Mutating a nanobody against a fungal CENP-V/GFA domain

A histidine on a loop of the target, a CENP-V/GFA domain-containing protein from leotiomyceta, lay where the starting nanobody's CDR1 and CDR3 met. Nearby, CDR2 covered a hydrophobic patch. The structures here were modelled, so every effect on binding is a prediction, not a measurement.

Target: MPTNGRCLCGDVKVQITTPISTLSSLVCHCANCKRRSGGVASYAFMVPKEHASITGDNHVNHSDPNTSSGKPMQRSMCSRCGSPVRIIEGHAPDVWCLQYGLFADEVELPRPKLELFRSKACGWVAEVGEDVKETQ

Starting nanobody: EVQLVESGGGLVQPGGSLRLSCVGSGRLDFNFIVGWYRQAPGQEPEFLARILFDFFKKYADSVKGRFTISRDLAKSTVYLQMDYLKPEDTAVYYCNAAGIGGEWDAWGQGTQVTVSS

The predicted pose of the binder on its target:
């Protein structure tokens, strides 16, 4: 069964066509992930792009050149409500990182499989990932 | 920090095979994005293949069906199996490893592959 998600206002809609339990998922504590998400960590599903779709006229993309690798990161959001939607790593343009929050109240959000940059986590935030890395 | 070393290049006849290896000085953990690229003299660098985890694989159309990327986590090694090699495959081959989030990447120094009779 496909899993559906949406931005806060509903204008941007997201669908994942594979079972959410089979997806790779992560929580990342690095500074860039905190800034991009607006939280103390960022939570995402990683989905091959052929297994996901995004619709809505308000879905806009920003190319972020501020990476140490020099490969721009693509970051998308809803232009009406500001909800972050998708991140695409420059090294893996065929994999979509879809924000966990898009699927709030649509499914029970699973415990993330990977926890990255634990050494940069806020000291009061407990470990949540099944596999925890101090860095990558 | 990760340092990368490619090996397995050499001279091979058309139709032959080679297996390239990319070995990391630290762990090439399965959450690193590891890719293979090549560059012939006077040409733009060309993406060939990428693996994320041990199963998200992508190939350039030019090598699909002939090249296979794989990973041995125990050996901290990523491989590029190259079959049915053509003279057009002659280039220096590089591996690249990147952390999720675009924080950094690392490049090896390259290994020469020459396909000629």

Numbering runs sequentially along each chain, not by an antibody scheme. Every mutation was made in the nanobody, on the best design so far, the incumbent.

The first mutant, with threonine in place of Trp104 in CDR3, was predicted to underperform the incumbent. The tryptophan's backbone had hydrogen-bonded to the target's Ser68, and the mutant could not be placed reliably. Threonine could make that bond too, so the ring may have helped shape the loop.

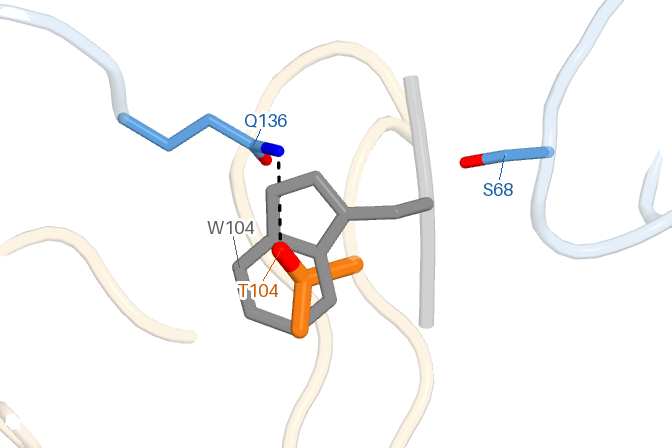
Threonine in place of Trp104 near the target's Ser68 and Gln136, with old side chains gray, new ones orange and target residues blue. In every panel, a dashed line is a polar contact in that particular model; the text follows the consensus of the predictions, so the two can differ.

For isoleucine in place of Gly99 and glutamate in place of Trp104, the bottom line was poorer predicted binding. Gly99 had only grazed the target's terminal Gln136. No dependable pose emerged, and the two CDR3 mutations could not be judged separately.

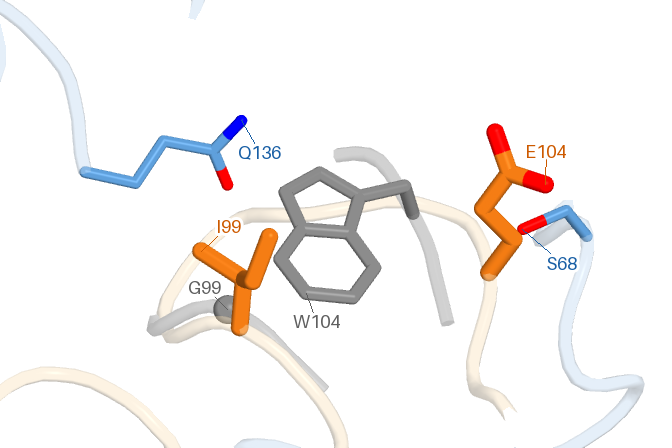
Isoleucine in place of Gly99 and glutamate in place of Trp104, with the target's Ser68 and Gln136.

Histidine in place of Phe32, with serines in place of Gly102 and Glu103, would make binding weaker, on this prediction. CDR1's Phe32 had rested against the target's Gln136, while the backbone at 102 and 103 had bonded to the target's Ser68. The mutant's placement was too uncertain to show what survived.

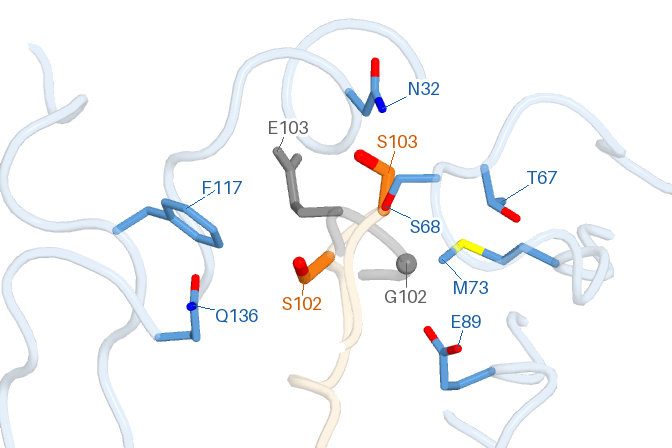
Serines in place of Gly102 and Glu103, near the target's Ser68, Met73 and Glu89.

Tyrosine in place of Asp29, phenylalanine in place of Gly101 and aspartate in place of Glu103 together gave a tighter predicted binder, the new incumbent. Phe101 kept glycine's backbone bond to the target's Glu89 and added a ring against the target's Leu26, Cys33, Ile87 and Cys97. Asp103 lay against the target's Thr67, with backbone bonds to Ser68 and Ser69. Position 29 gave up its salt bridge to the target's Lys133. Burying greasy surface plausibly outweighed that loss, though no mutation was isolated.

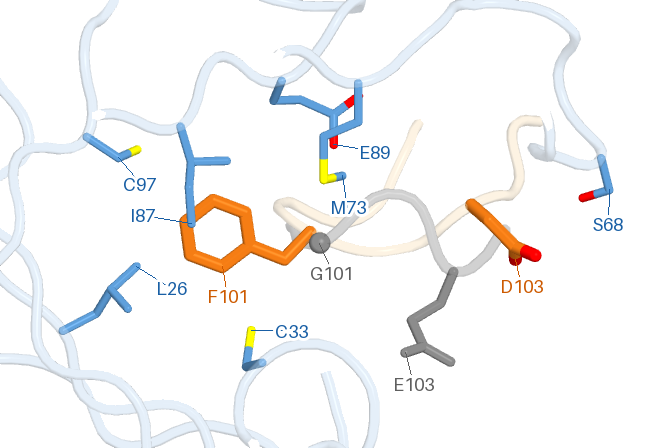
Phenylalanine in place of Gly101 and aspartate in place of Glu103, with the target's Leu26, Cys33, Ser68, Ile87 and Cys97.

Tyrosine in place of Ile33 with asparagine in place of Phe53 probably made a far worse binder, by the model's account. Ile33 had fitted against the target's Glu89, His91 and Ala92, and CDR2's Phe53 against its Ser24, Met46 and Leu114. No credible pose remained. Crowding at the first site or lost hydrophobic cover at the second could explain it.

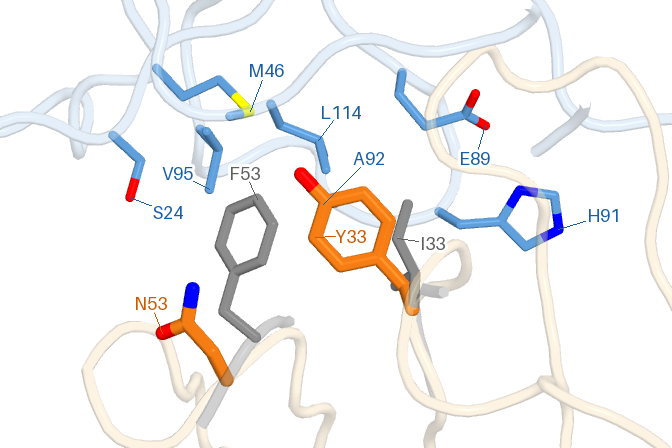
Tyrosine in place of Ile33 and asparagine in place of Phe53, laid onto the earlier design's pose near the target's Met46, His91 and Leu114.

On aspartate in place of Asn96, proline in place of Gly99 and glutamate in place of Asp103, the computed call was worse. Asp96 found no lasting partner, and Pro99 pressed on the target's Gln136. Glu103 traded its backbone bonds to the target's Ser68 and Ser69 for one to Gln136, and reached the target's Phe117. Phe32, Ile33 and Arg50 of the nanobody lost contacts, suggesting that it had shifted.

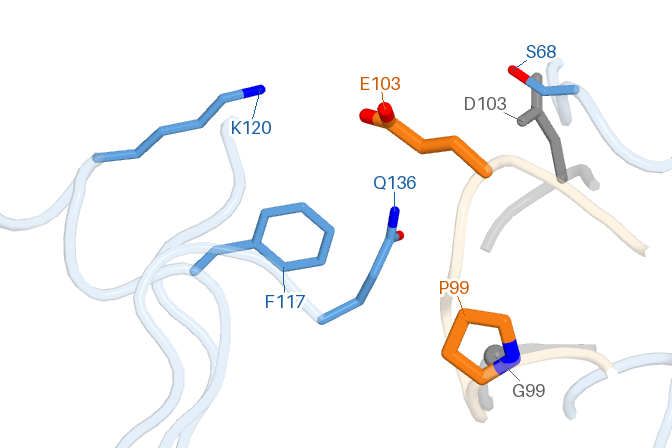
Glutamate in place of Asp103 and proline in place of Gly99, with the old binder laid onto the new pose near the target's Ser68, Phe117 and Gln136.

With leucine in place of Asp103, modelled binding fell short of the incumbent's. Leucine kept a backbone bond to the target's Ser68 and touched its Phe117, but lost the Thr67 contact and the Ser69 bond. A short, polar side chain seemed to seat this stretch of backbone better.

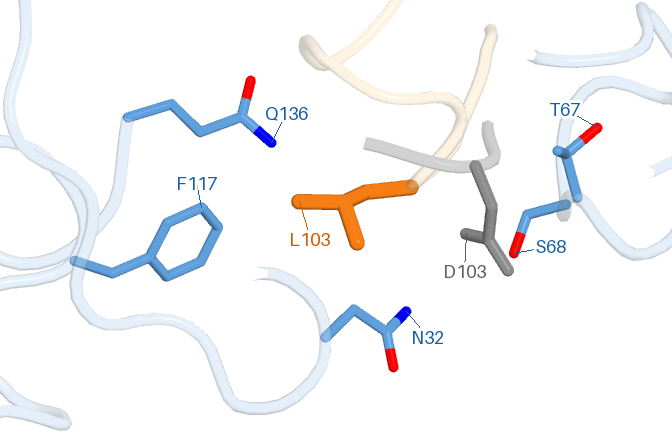
Leucine in place of Asp103, near the target's Thr67, Ser68 and Phe117.

Serine in place of Arg50, with arginines in place of Gly99 and Gly102, came out as much poorer predicted binding. Arg50, in CDR2, had formed a salt bridge with the target's Asp94, while the glycines had only skimmed the surface. The model settled on no pose. Both the lost charge pair and the added bulk in CDR3 were suspects.

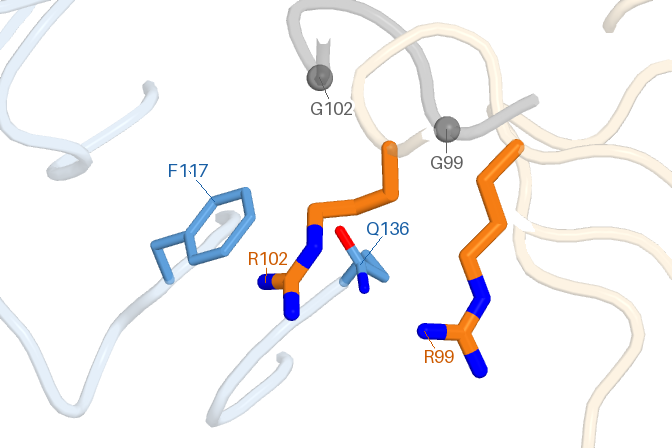
Arginines in place of Gly99 and Gly102, with the target's Phe117 and Gln136.

Leucine in place of Phe101 was expected to weaken binding. It touched the target's Cys28 and Cys33 but lost Leu26, Ile87, Cys97 and the backbone bond to Glu89. Hydrophobicity alone apparently was not enough, and the pocket seemed to need a ring's breadth.

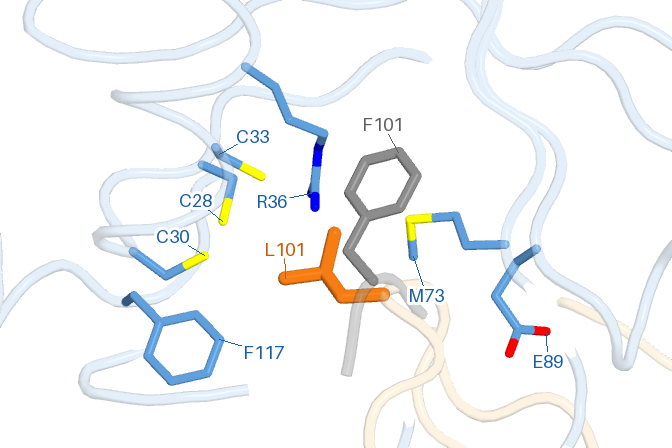
Leucine in place of Phe101, near the target's Cys28, Cys33 and Glu89.

Methionine in place of Tyr29, glycine in place of Phe32 and glutamate in place of Trp104 yielded a looser predicted binder. Phe32 and Trp104 had by now both leaned on the target's Gln136, the tryptophan also hydrogen-bonding to it. Their replacements made only glancing contacts, and Met29 held nothing steadily. Uncovering the target's tail may have been the cost.

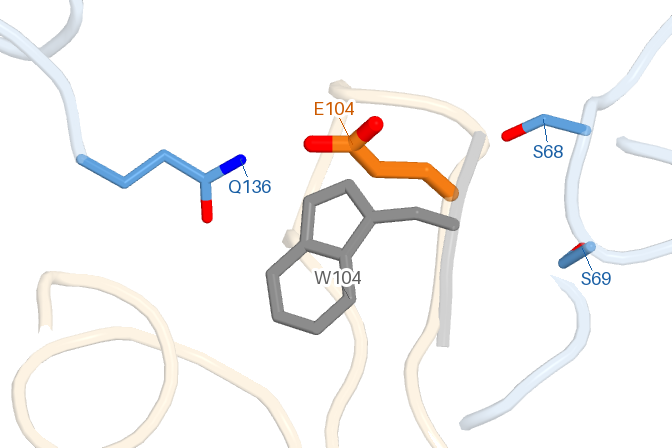
Glutamate in place of Trp104, with the target's Ser68, Ser69 and Gln136.

Leucine in place of Asn31, tyrosine in place of Phe53 and valine in place of Asn96 were probably a neutral change in the model, and were not kept. Leu31 lost asparagine's bond to the target's Gln136 backbone. Tyr53 stayed on the target's Leu114 and exchanged Ser24 and Met46 for a hydrogen bond to Asp131. Val96, like asparagine, only brushed the target's His91. Gains and losses may have cancelled.

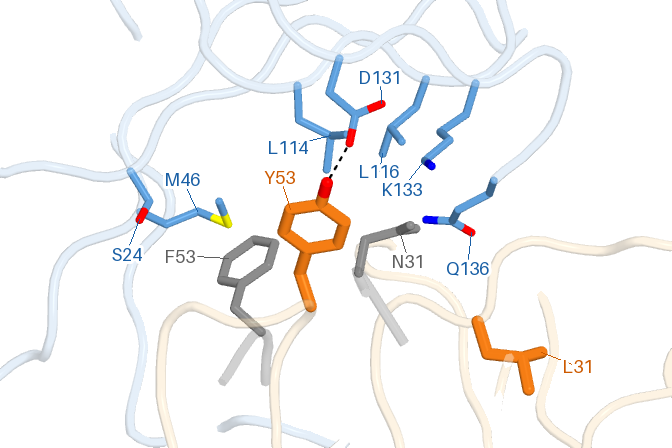
Tyrosine in place of Phe53 and leucine in place of Asn31, near the target's Met46, Leu114, Asp131 and Gln136.

For glutamate in place of Phe55, the computed call was better, and this mutant became the incumbent. The CDR2 ring had scarcely reached the target's Ser24, whereas glutamate hydrogen-bonded to it. A carboxylate likely suited this polar spot better than an idle hydrophobic group.

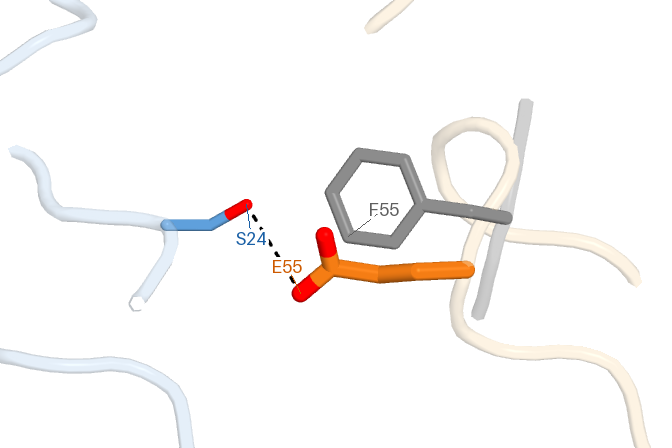
Glutamate in place of Phe55, beside the target's Ser24.

With leucine in place of Tyr29, predicted binding paralleled that of the incumbent, which stayed. Tyrosine had only grazed the target's Lys133 and Gln136, and leucine made no persistent contact, so this side chain appeared to contribute little.

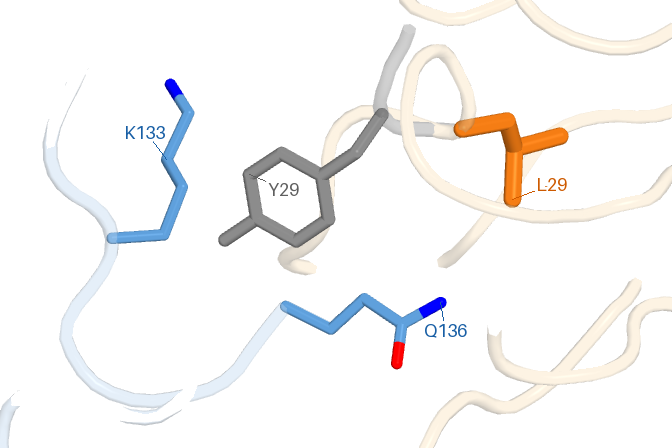
Leucine in place of Tyr29, near the target's Lys133 and Gln136.

For isoleucine in place of Gly99, now alone, the result was poorer predicted binding. Glycine's backbone had come to bond with the target's Gln136, and isoleucine replaced that bond with packing. Phe32, Ile33 and Arg50 of the nanobody lost the same contacts as in the proline mutant, suggesting that a side chain here nudged the binder out of position.

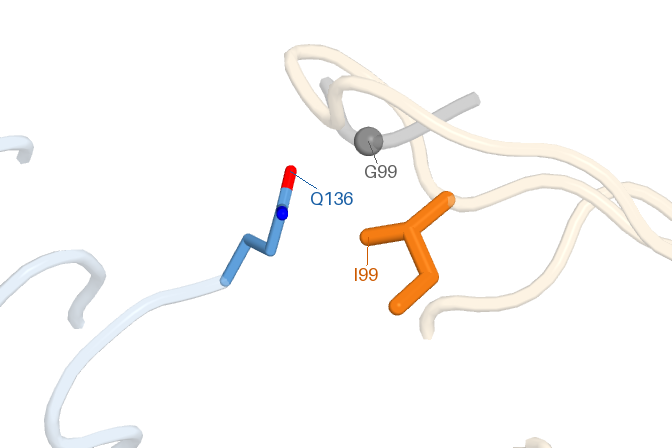
Isoleucine in place of Gly99, beside the target's Gln136.

Tryptophan in place of Phe101 would leave binding no different, on this prediction, so phenylalanine stayed. The larger ring kept the pocket contacts and added packing on the target's Met73 and Glu89, while Asp103 came away from the target's Thr67. The pocket seemed to accept either aromatic.

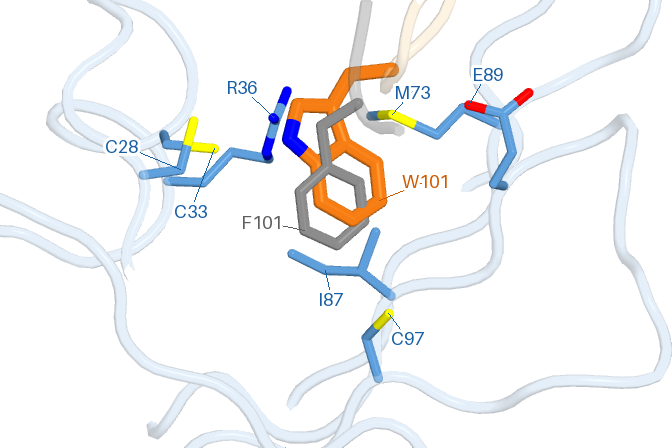
Tryptophan in place of Phe101, among the target's Cys33, Met73, Ile87, Glu89 and Cys97.

Glycine in place of Asn31 with phenylalanine in place of Ile100 produced a tighter predicted binder, and both were kept. Gly31 gave up touching the target's Leu114 and paired backbone to backbone with its Gln136, while the nanobody's Phe30 took up Leu114 and Lys133. Phe100 retained isoleucine's contacts with the target's Leu26, Met46 and Gln136 and extended to Glu89 and Cys97. A fuller pocket and a closer CDR1 could each have helped.

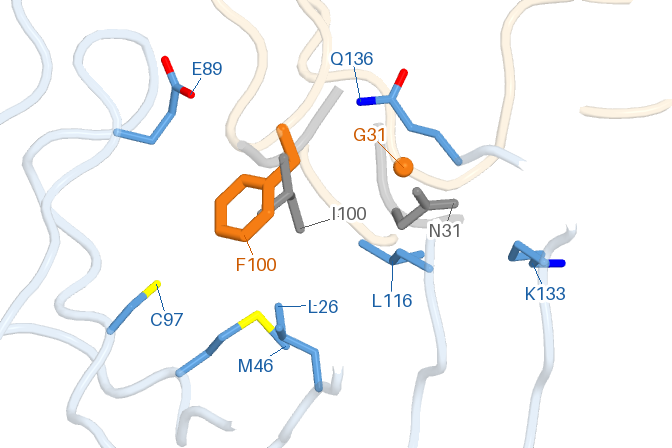
Phenylalanine in place of Ile100 and glycine in place of Asn31, with the target's Leu26, Met46, Glu89, Cys97 and Gln136.

That mutant was the best overall, carrying Tyr29, Gly31, Glu55, Phe100, Phe101 and Asp103. It was predicted to bind far better than the start, with moderate confidence in the interface.

Final nanobody: EVQLVESGGGLVQPGGSLRLSCVGSGRLYFGFIVGWYRQAPGQEPEFLARILFDEFKKYADSVKGRFTISRDLAKSTVYLQMDYLKPEDTAVYYCNAAGFFGDWDAWGQGTQVTVSS

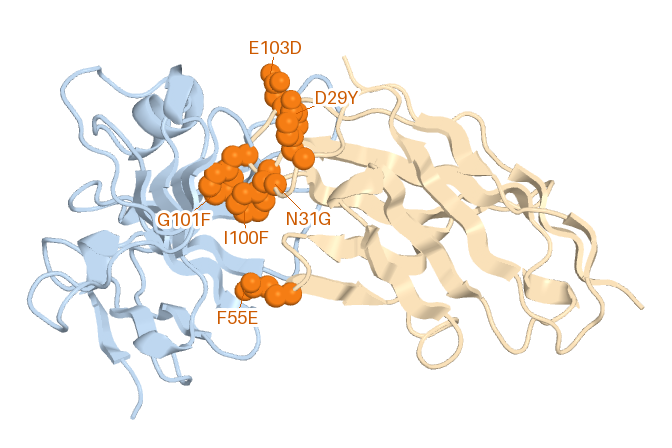
The final complex, with the target pale blue, the nanobody pale orange and side chains that differ from the start as orange spheres.

The predictions favored an aromatic at nanobody position 101, in the target's pocket around Cys33, Ile87 and Cys97, with Phe100 beside it on Leu26 and Met46. They favored aspartate at 103, along the target's Ser68 loop, and glutamate at 55, facing its Ser24. The final interface also rested on Phe53 and Phe56 over the target's Met46, Ile33 and Asp105 at its His91, Arg50 paired with its Asp94, and Gly31 and Phe32 at its Gln136, though none of these was tested alone. Position 29 looked tolerant. The changes to avoid were leucine at 101 or 103, replacing Trp104 with a smaller polar residue, and adding bulk at Gly99.